Q: A phenylalanine on a strand marks this site on the S1 domain of ribonuclease E from Nostoc sp. Facing it is a helical minibinder of 94 residues.

The target is: GDIYLGVVENVLPGIDAAFVNIGDPERNGFIHVTDLGPLRLKRTAAAITELLAPQQKVLVQVMKEPTGTKGPRLTGNITLPGR

The starting binder is: SAAAHLRRLKEAFFDAMELLNDAAQEINPAATRYAKRVFREVSRMLERGESVEATIRRLERLVDRLEEYGSPATNGLRREFNERRARIEAVAAE

Here is the predicted structure of the unmutated complex.
């Protein structure tokens, strides 16, 4: 999937996730705490509020849509083609 | 386990919120801002341990508000939300 430098908009600890703007003003992606990748590995115990803050820039990649909705699911675990 | 069950419940709520976020984004920026405020409220309700039913009702009020725009973006939204609600209720009943 495509790679973006996203901007965190909402951090939602009640569902362990955040909405991230990926450069299209009508389009936010969604990232779960387990998909944060390197950001999570730098913390010993982490609620998502300890790992992400509103307006933080994060490098993210679009995953396949698990529910068939239009909103992209995002990961911080960047995968390049052929790897 | 209780932790695995809670995770599955949170994922079911996430799916409903993702649906509503997509619809709000297709309407306009004001609808999007309102939806995100509701999502913060729902997140706080879940953190406080408020009932699944009360939390669903908050999301249902968001559906009502989005439908008031009259936008084609909300065509079929209630039906799709009801599918997510049924999933949340099924997970909660486990």
């Amino acid at each position: 999937g495509d790679i973006y430098l996203g901007v965190v908009e909402n951090v939602l600890p009640g569902i362990d996730a955040a909405f991230v703007n990926i450069g299209d003003p009508e389009r936010n992606g969604f990232i779960h705490v387990t998909d944060l990748g390197p950001l999570r590995l730098k913390r010993t115990a982490a609620a998502i509020t300890e790992l992400l803050a509103p307006q933080q820039k994060v490098l993210v990649q679009v995953m396949k849509e698990p529910t068939g909705t239009k909103g992209p699911r995002l990961t911080g675990n960047i995968t390049l083609p052929g790897r | 386990s209780a932790a695995a069950h809670l995770r599955r419940l949170k994922e079911a709520f996430f799916d409903a919120m993702e649906l509503l976020n997509d619809a709000a984004q297709e309407i306009n920026p004001a609808a999007t801002r309102y939806a995100k405020r509701v999502f913060r409220e729902v997140s706080r309700m879940l953190e406080r341990g408020e009932s699944v039913e009360a939390t669903i009702r908050r999301l249902e009020r968001l559906v009502d508000r989005l439908e008031e725009y009259g936008s084609p973006a909300t065509n079929g939204l209630r039906r799709e939300f009801n599918e997510r609600r049924a999933r949340i209720e099924a997970v909660a009943a486990e």

How should I read the comparisons?

A: The structures and the changes in binding are computed predictions, not observations. Each step is compared with the reference, the best design so far, which at first is the starting binder.

Q: What does E18H do? On helix 1, the binder's E18 only grazes target T69, G71 and R73.

A: Predicted binding is about the same, so the reference stays. H18 rests against target G71, which apparently adds little.

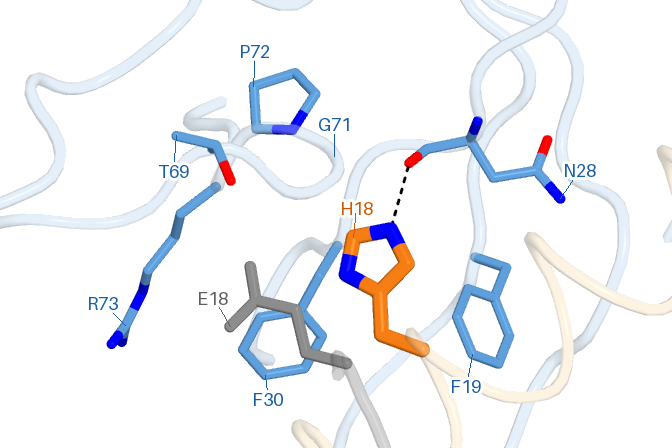
E18H near target F30, G71 and R73, with the old side chain gray, the new one orange and target residues blue. Here and below, any dashes link polar atoms that lie close in one sampled model; only those that persist from model to model count as bonds in the text.

Q: And S43T+R84I? S43, on helix 2, touches target L12 and hydrogen-bonds to the G14 backbone. R84, on helix 4, has no lasting contact.

A: The pair is predicted to impair binding severely, and no reliable bound arrangement emerges. Threonine's extra methyl may crowd the target loop, though R84I could also contribute.

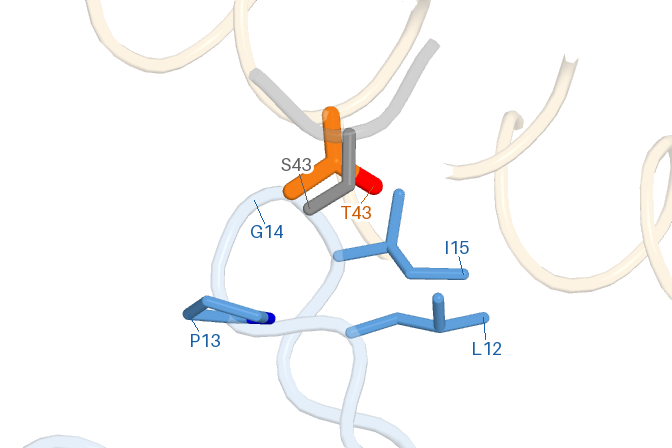
S43T beside target L12, P13, G14 and I15.

Q: Binder K10, on helix 1, lies against target G14 and I15 and forms a salt bridge with D16. What happens with K10L?

A: Modelled binding is greatly impaired, and the binder's placement becomes uncertain. Leucine cannot pair with an aspartate's charge, so the salt bridge probably matters.

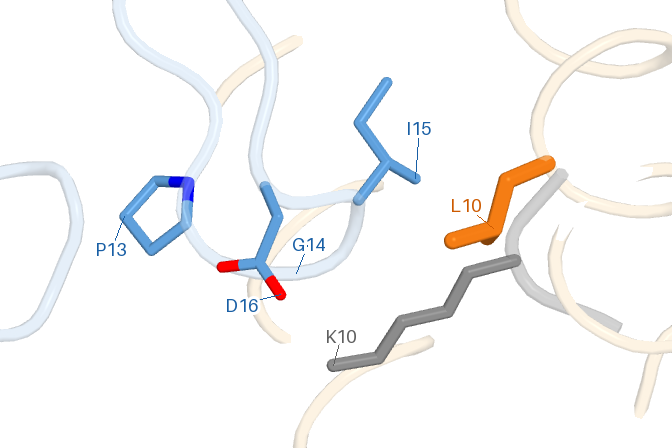
K10L beside target G14, I15 and D16.

Q: F14E+S43I changes that serine again, along with helix 1's F14, which contacts target I15, F30 and R73. How does it fare?

A: It is expected to impair binding sharply, with no dependable complex. A carboxylate may suit that largely hydrophobic patch poorly, and isoleucine may crowd the loop, but the effects cannot be separated.

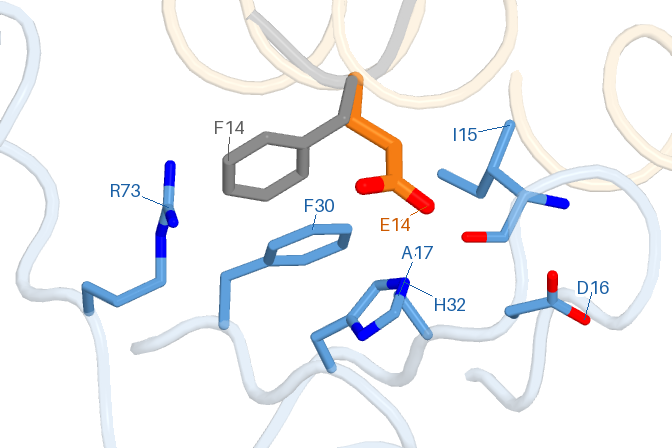
F14E laid onto the earlier design's pose, near target I15, F30, H32 and R73.

Q: What about D22T+S43W? Like S43, helix 1's D22 hydrogen-bonds to the target backbone, in its case at G71.

A: Predicted binding is again heavily impaired, without a clear docking position. Tryptophan's bulk is a plausible cause, although D22T may share the blame.

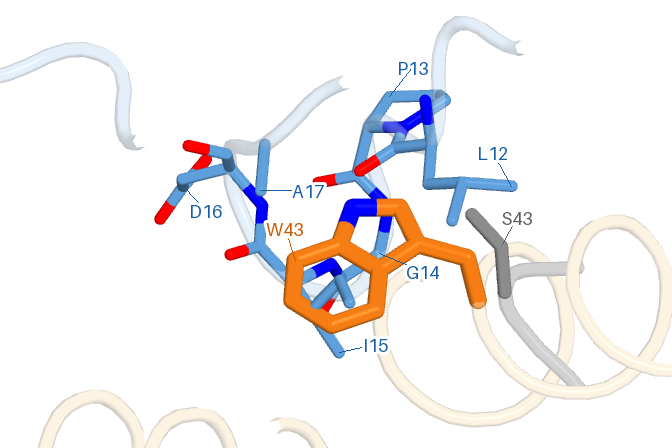
S43W laid onto the earlier design's pose, near target L12 through A17.

Q: Binder R7, early in helix 1, brushes target T34. Does R7K matter?

A: Expected binding is essentially unchanged. K7 makes no persistent contact, suggesting a peripheral position.

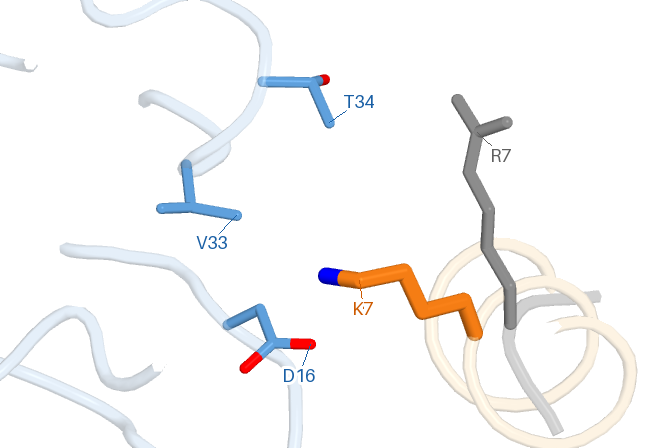
R7K near target D16, V33 and T34.

Q: What does S43Y do alone, replacing the serine against target L12 and G14?

A: It is predicted to impair binding drastically, leaving no trustworthy pose. This isolates position 43: a small side chain that bonds to the backbone probably fits where a ring cannot, consistent with the earlier paired mutations.

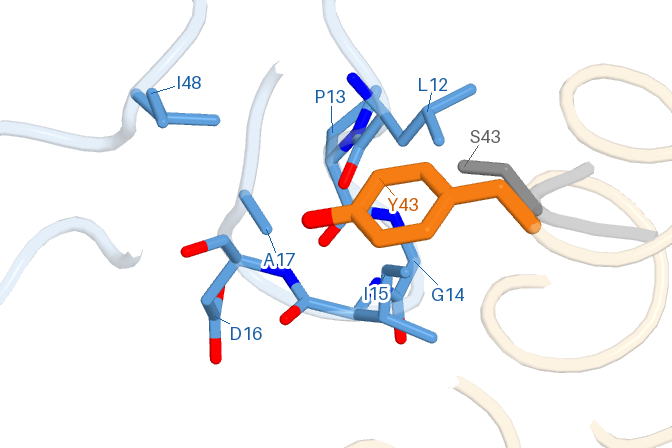
S43Y laid onto the earlier design's pose, near target L12 through A17 and I48.

Q: E18L returns to the glutamate that skims target T69, G71 and R73. What follows?

A: It is predicted to improve binding and becomes the reference. L18 packs against target F30 and R73, likely giving the ring and the arginine's carbon chain a better surface. Elsewhere, binder K36 trades target N10 for F19, binder R40 reaches target L12, and binder F14 leaves target I15.

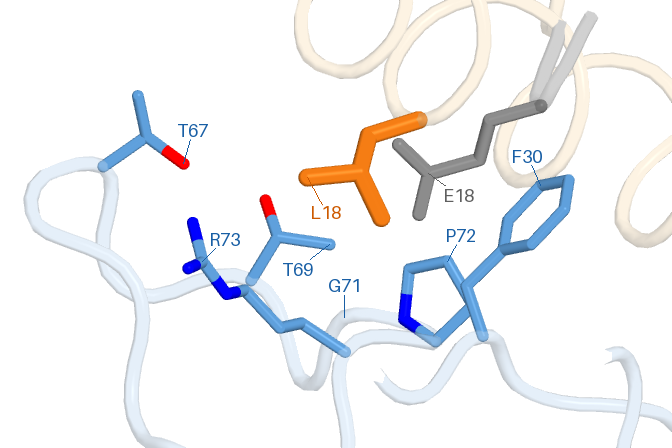
E18L near target F30, T69, G71 and R73.

Q: On helix 2, F39 now touches target F19 and F30, while R40 touches L12. How about F39I+R40I?

A: Predicted binding improves greatly, and both mutations are carried forward. I39 keeps both phenylalanine contacts, while I40 covers target N10, L12 and F19. Binder K10 gains a hydrogen bond to the target's P13 backbone, and binder N21 leaves target F30 and bonds to N28. Compact hydrophobic side chains may seat the helices better, but neither mutation can be credited alone.

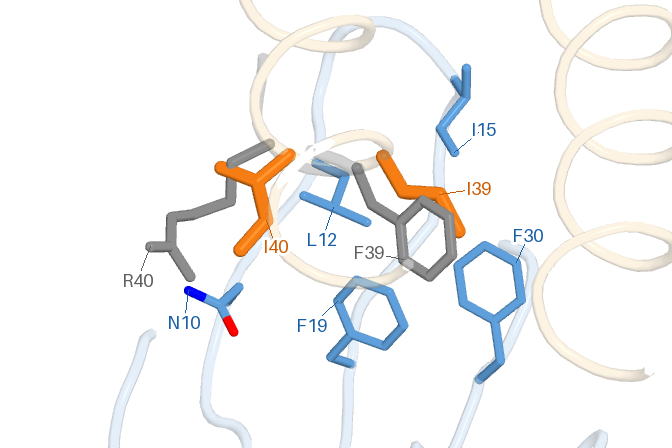
F39I+R40I facing target N10, L12, F19 and F30.

Q: Binder L18 sits on target F30 and R73. What if it becomes polar, with L18Q?

A: Computed binding holds about level, and the reference keeps leucine. Q18 touches the same residues, so reaching them with an uncharged side chain may matter more than being strictly hydrophobic.

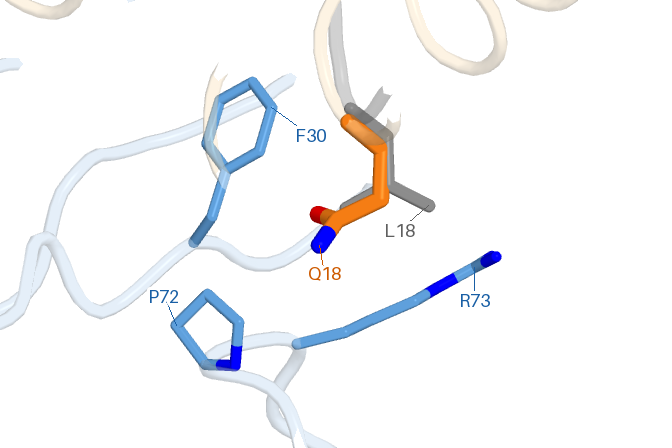
L18Q beside target F30, P72 and R73.

Q: And F14N+L18V? Both old residues contact target F30 and R73, and F14 also meets A17 and H32.

A: This step is predicted to impair binding strongly. N14 retains only target H32, while V18 touches F30, T69, G71 and R73. Binder N21 loses some contact with target N28, and binder Q25 stops packing on R27. Losing the aromatic ring seems the likelier cause, though it is not isolated.

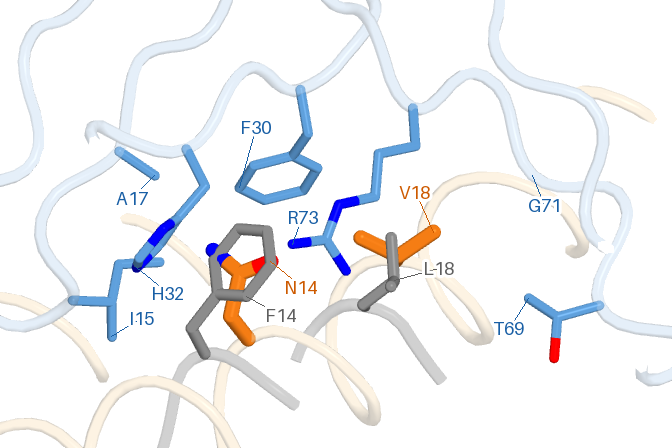
F14N+L18V near target A17, F30, H32 and R73.

Q: P29, on helix 2, lightly touches target E26, and the binder's loop residue E50 has no regular partner. What comes of P29S+E50V?

A: No real change in binding is predicted, so neither is kept. S29 still just grazes target E26 and V50 makes no stable contact, which probably explains the indifference.

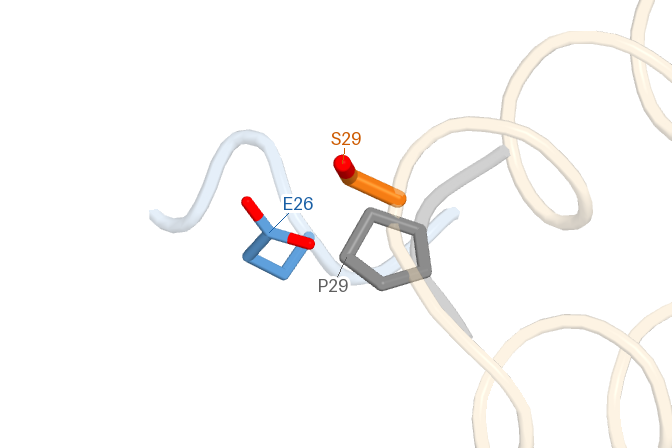
P29S near target E26.

Q: What about R7V+I40N? Binder R7 now brushes target D16, and I40 lies on target N10, L12 and F19.

A: The pair is expected to impair binding. V7 has no consistent contact. N40 hydrogen-bonds to target N10 and keeps L12 but loses F19, and binder N21 lets go of target N28. The new bond may not repay the lost packing, though R7V could play a part.

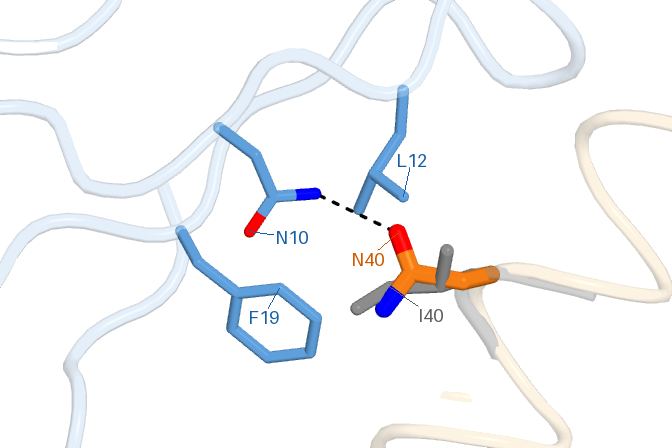
I40N beside target N10, L12 and F19.

Q: On helix 1, E11 scarcely reaches target H32, while M17 rests on target I15 and F30. How does E11K+M17S compare?

A: It improves predicted binding and becomes the reference. K11 packs against target H32, though close to the like charge of R73, and S17 keeps only F30. These contacts do not readily explain the gain, and either mutation could be responsible.

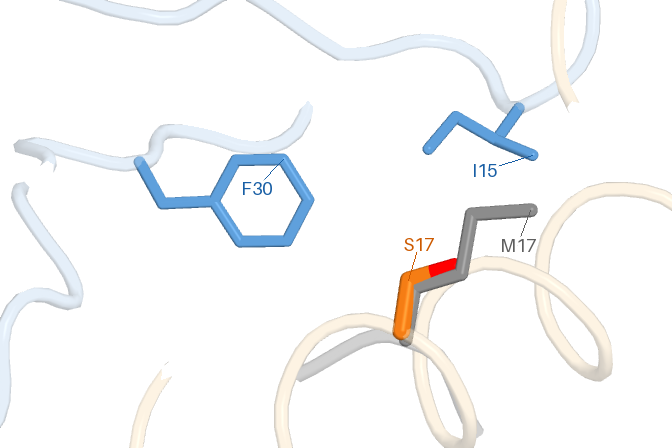
M17S beside target I15 and F30.

Q: Binder D22 now leans on target P72, and S43 still meets target L12 and G14. What does D22V+S43R give?

A: Modelled binding is badly impaired, with no credible placement. Arginine probably overfills position 43, like the other larger replacements, although D22V is not tested separately.

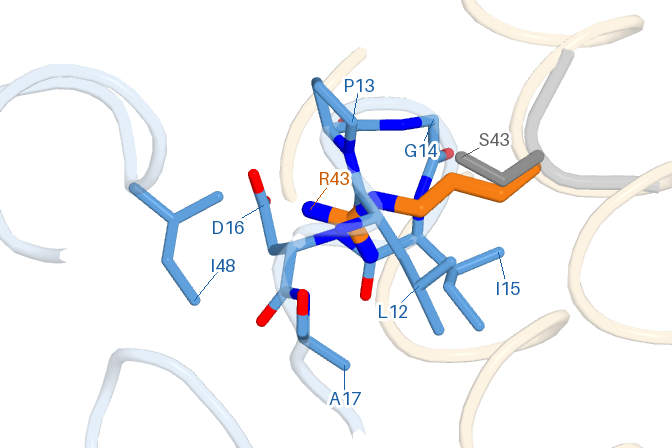
S43R laid onto the earlier design's pose, near target L12 through A17 and I48.

Q: And S17F+I39V? Binder S17 touches target F30, and I39 touches target F19 and F30.

A: Together they are predicted to impair binding by a wide margin. F17 contacts target I15 and F30, and V39 keeps both phenylalanines. Binder K36 gains a hydrogen bond to target N10, but binder N21 loses its hold on N28. The added ring may wedge helix 1 away, or valine may fill its space less well.

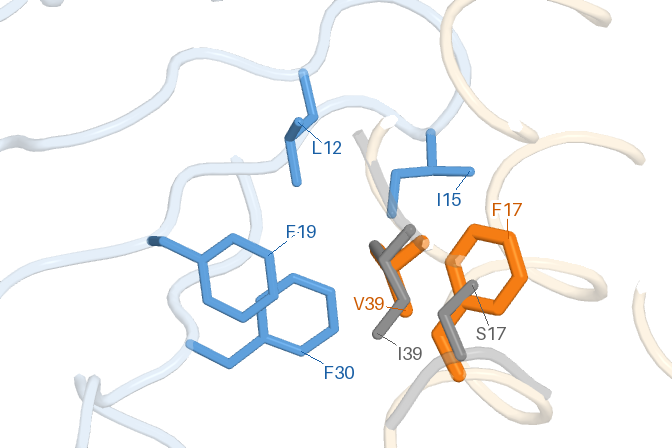
S17F+I39V near target L12, I15, F19 and F30.

Q: Which design comes out best overall?

A: The one carrying E11K+M17S+E18L+F39I+R40I, which is predicted to bind far better than the start.

Its sequence is: SAAAHLRRLKKAFFDASLLLNDAAQEINPAATRYAKRVIIEVSRMLERGESVEATIRRLERLVDRLEEYGSPATNGLRREFNERRARIEAVAAE

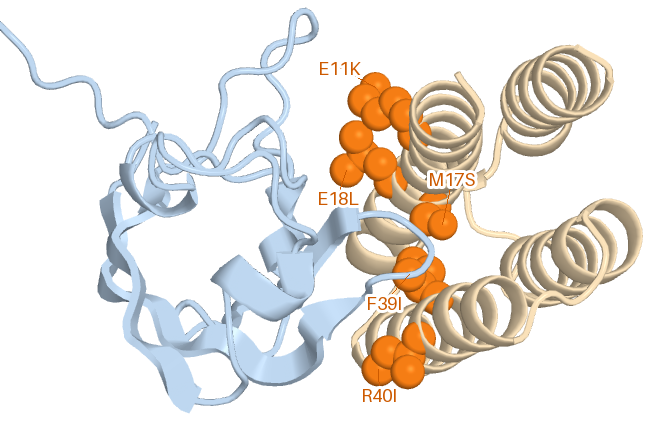
The whole final complex, with the target pale blue, the binder pale orange and side chains that differ from the start as orange spheres.

Q: What does this target want from a binder?

A: The predictions favor two helices covering target L12, F19 and F30. On the binder, that means an aromatic ring at 14, leucine or glutamine at 18, and isoleucines at 39 and 40, although the evidence for 14, 39 and 40 comes from paired mutations. Lysine at 11 and serine at 17 are favored together.

Polar contacts surround that core: binder K10 pairs with target D16, binder S43 bonds to the target's G14 backbone, and binder N21 bonds to target N28, a link weakened in several poorer variants. Binder positions 7, 29 and 50 appear more tolerant. Above all, the predictions argue against removing the charge at 10 or enlarging 43, and less directly against polar residues at 14 or 40 and a bulky ring at 17.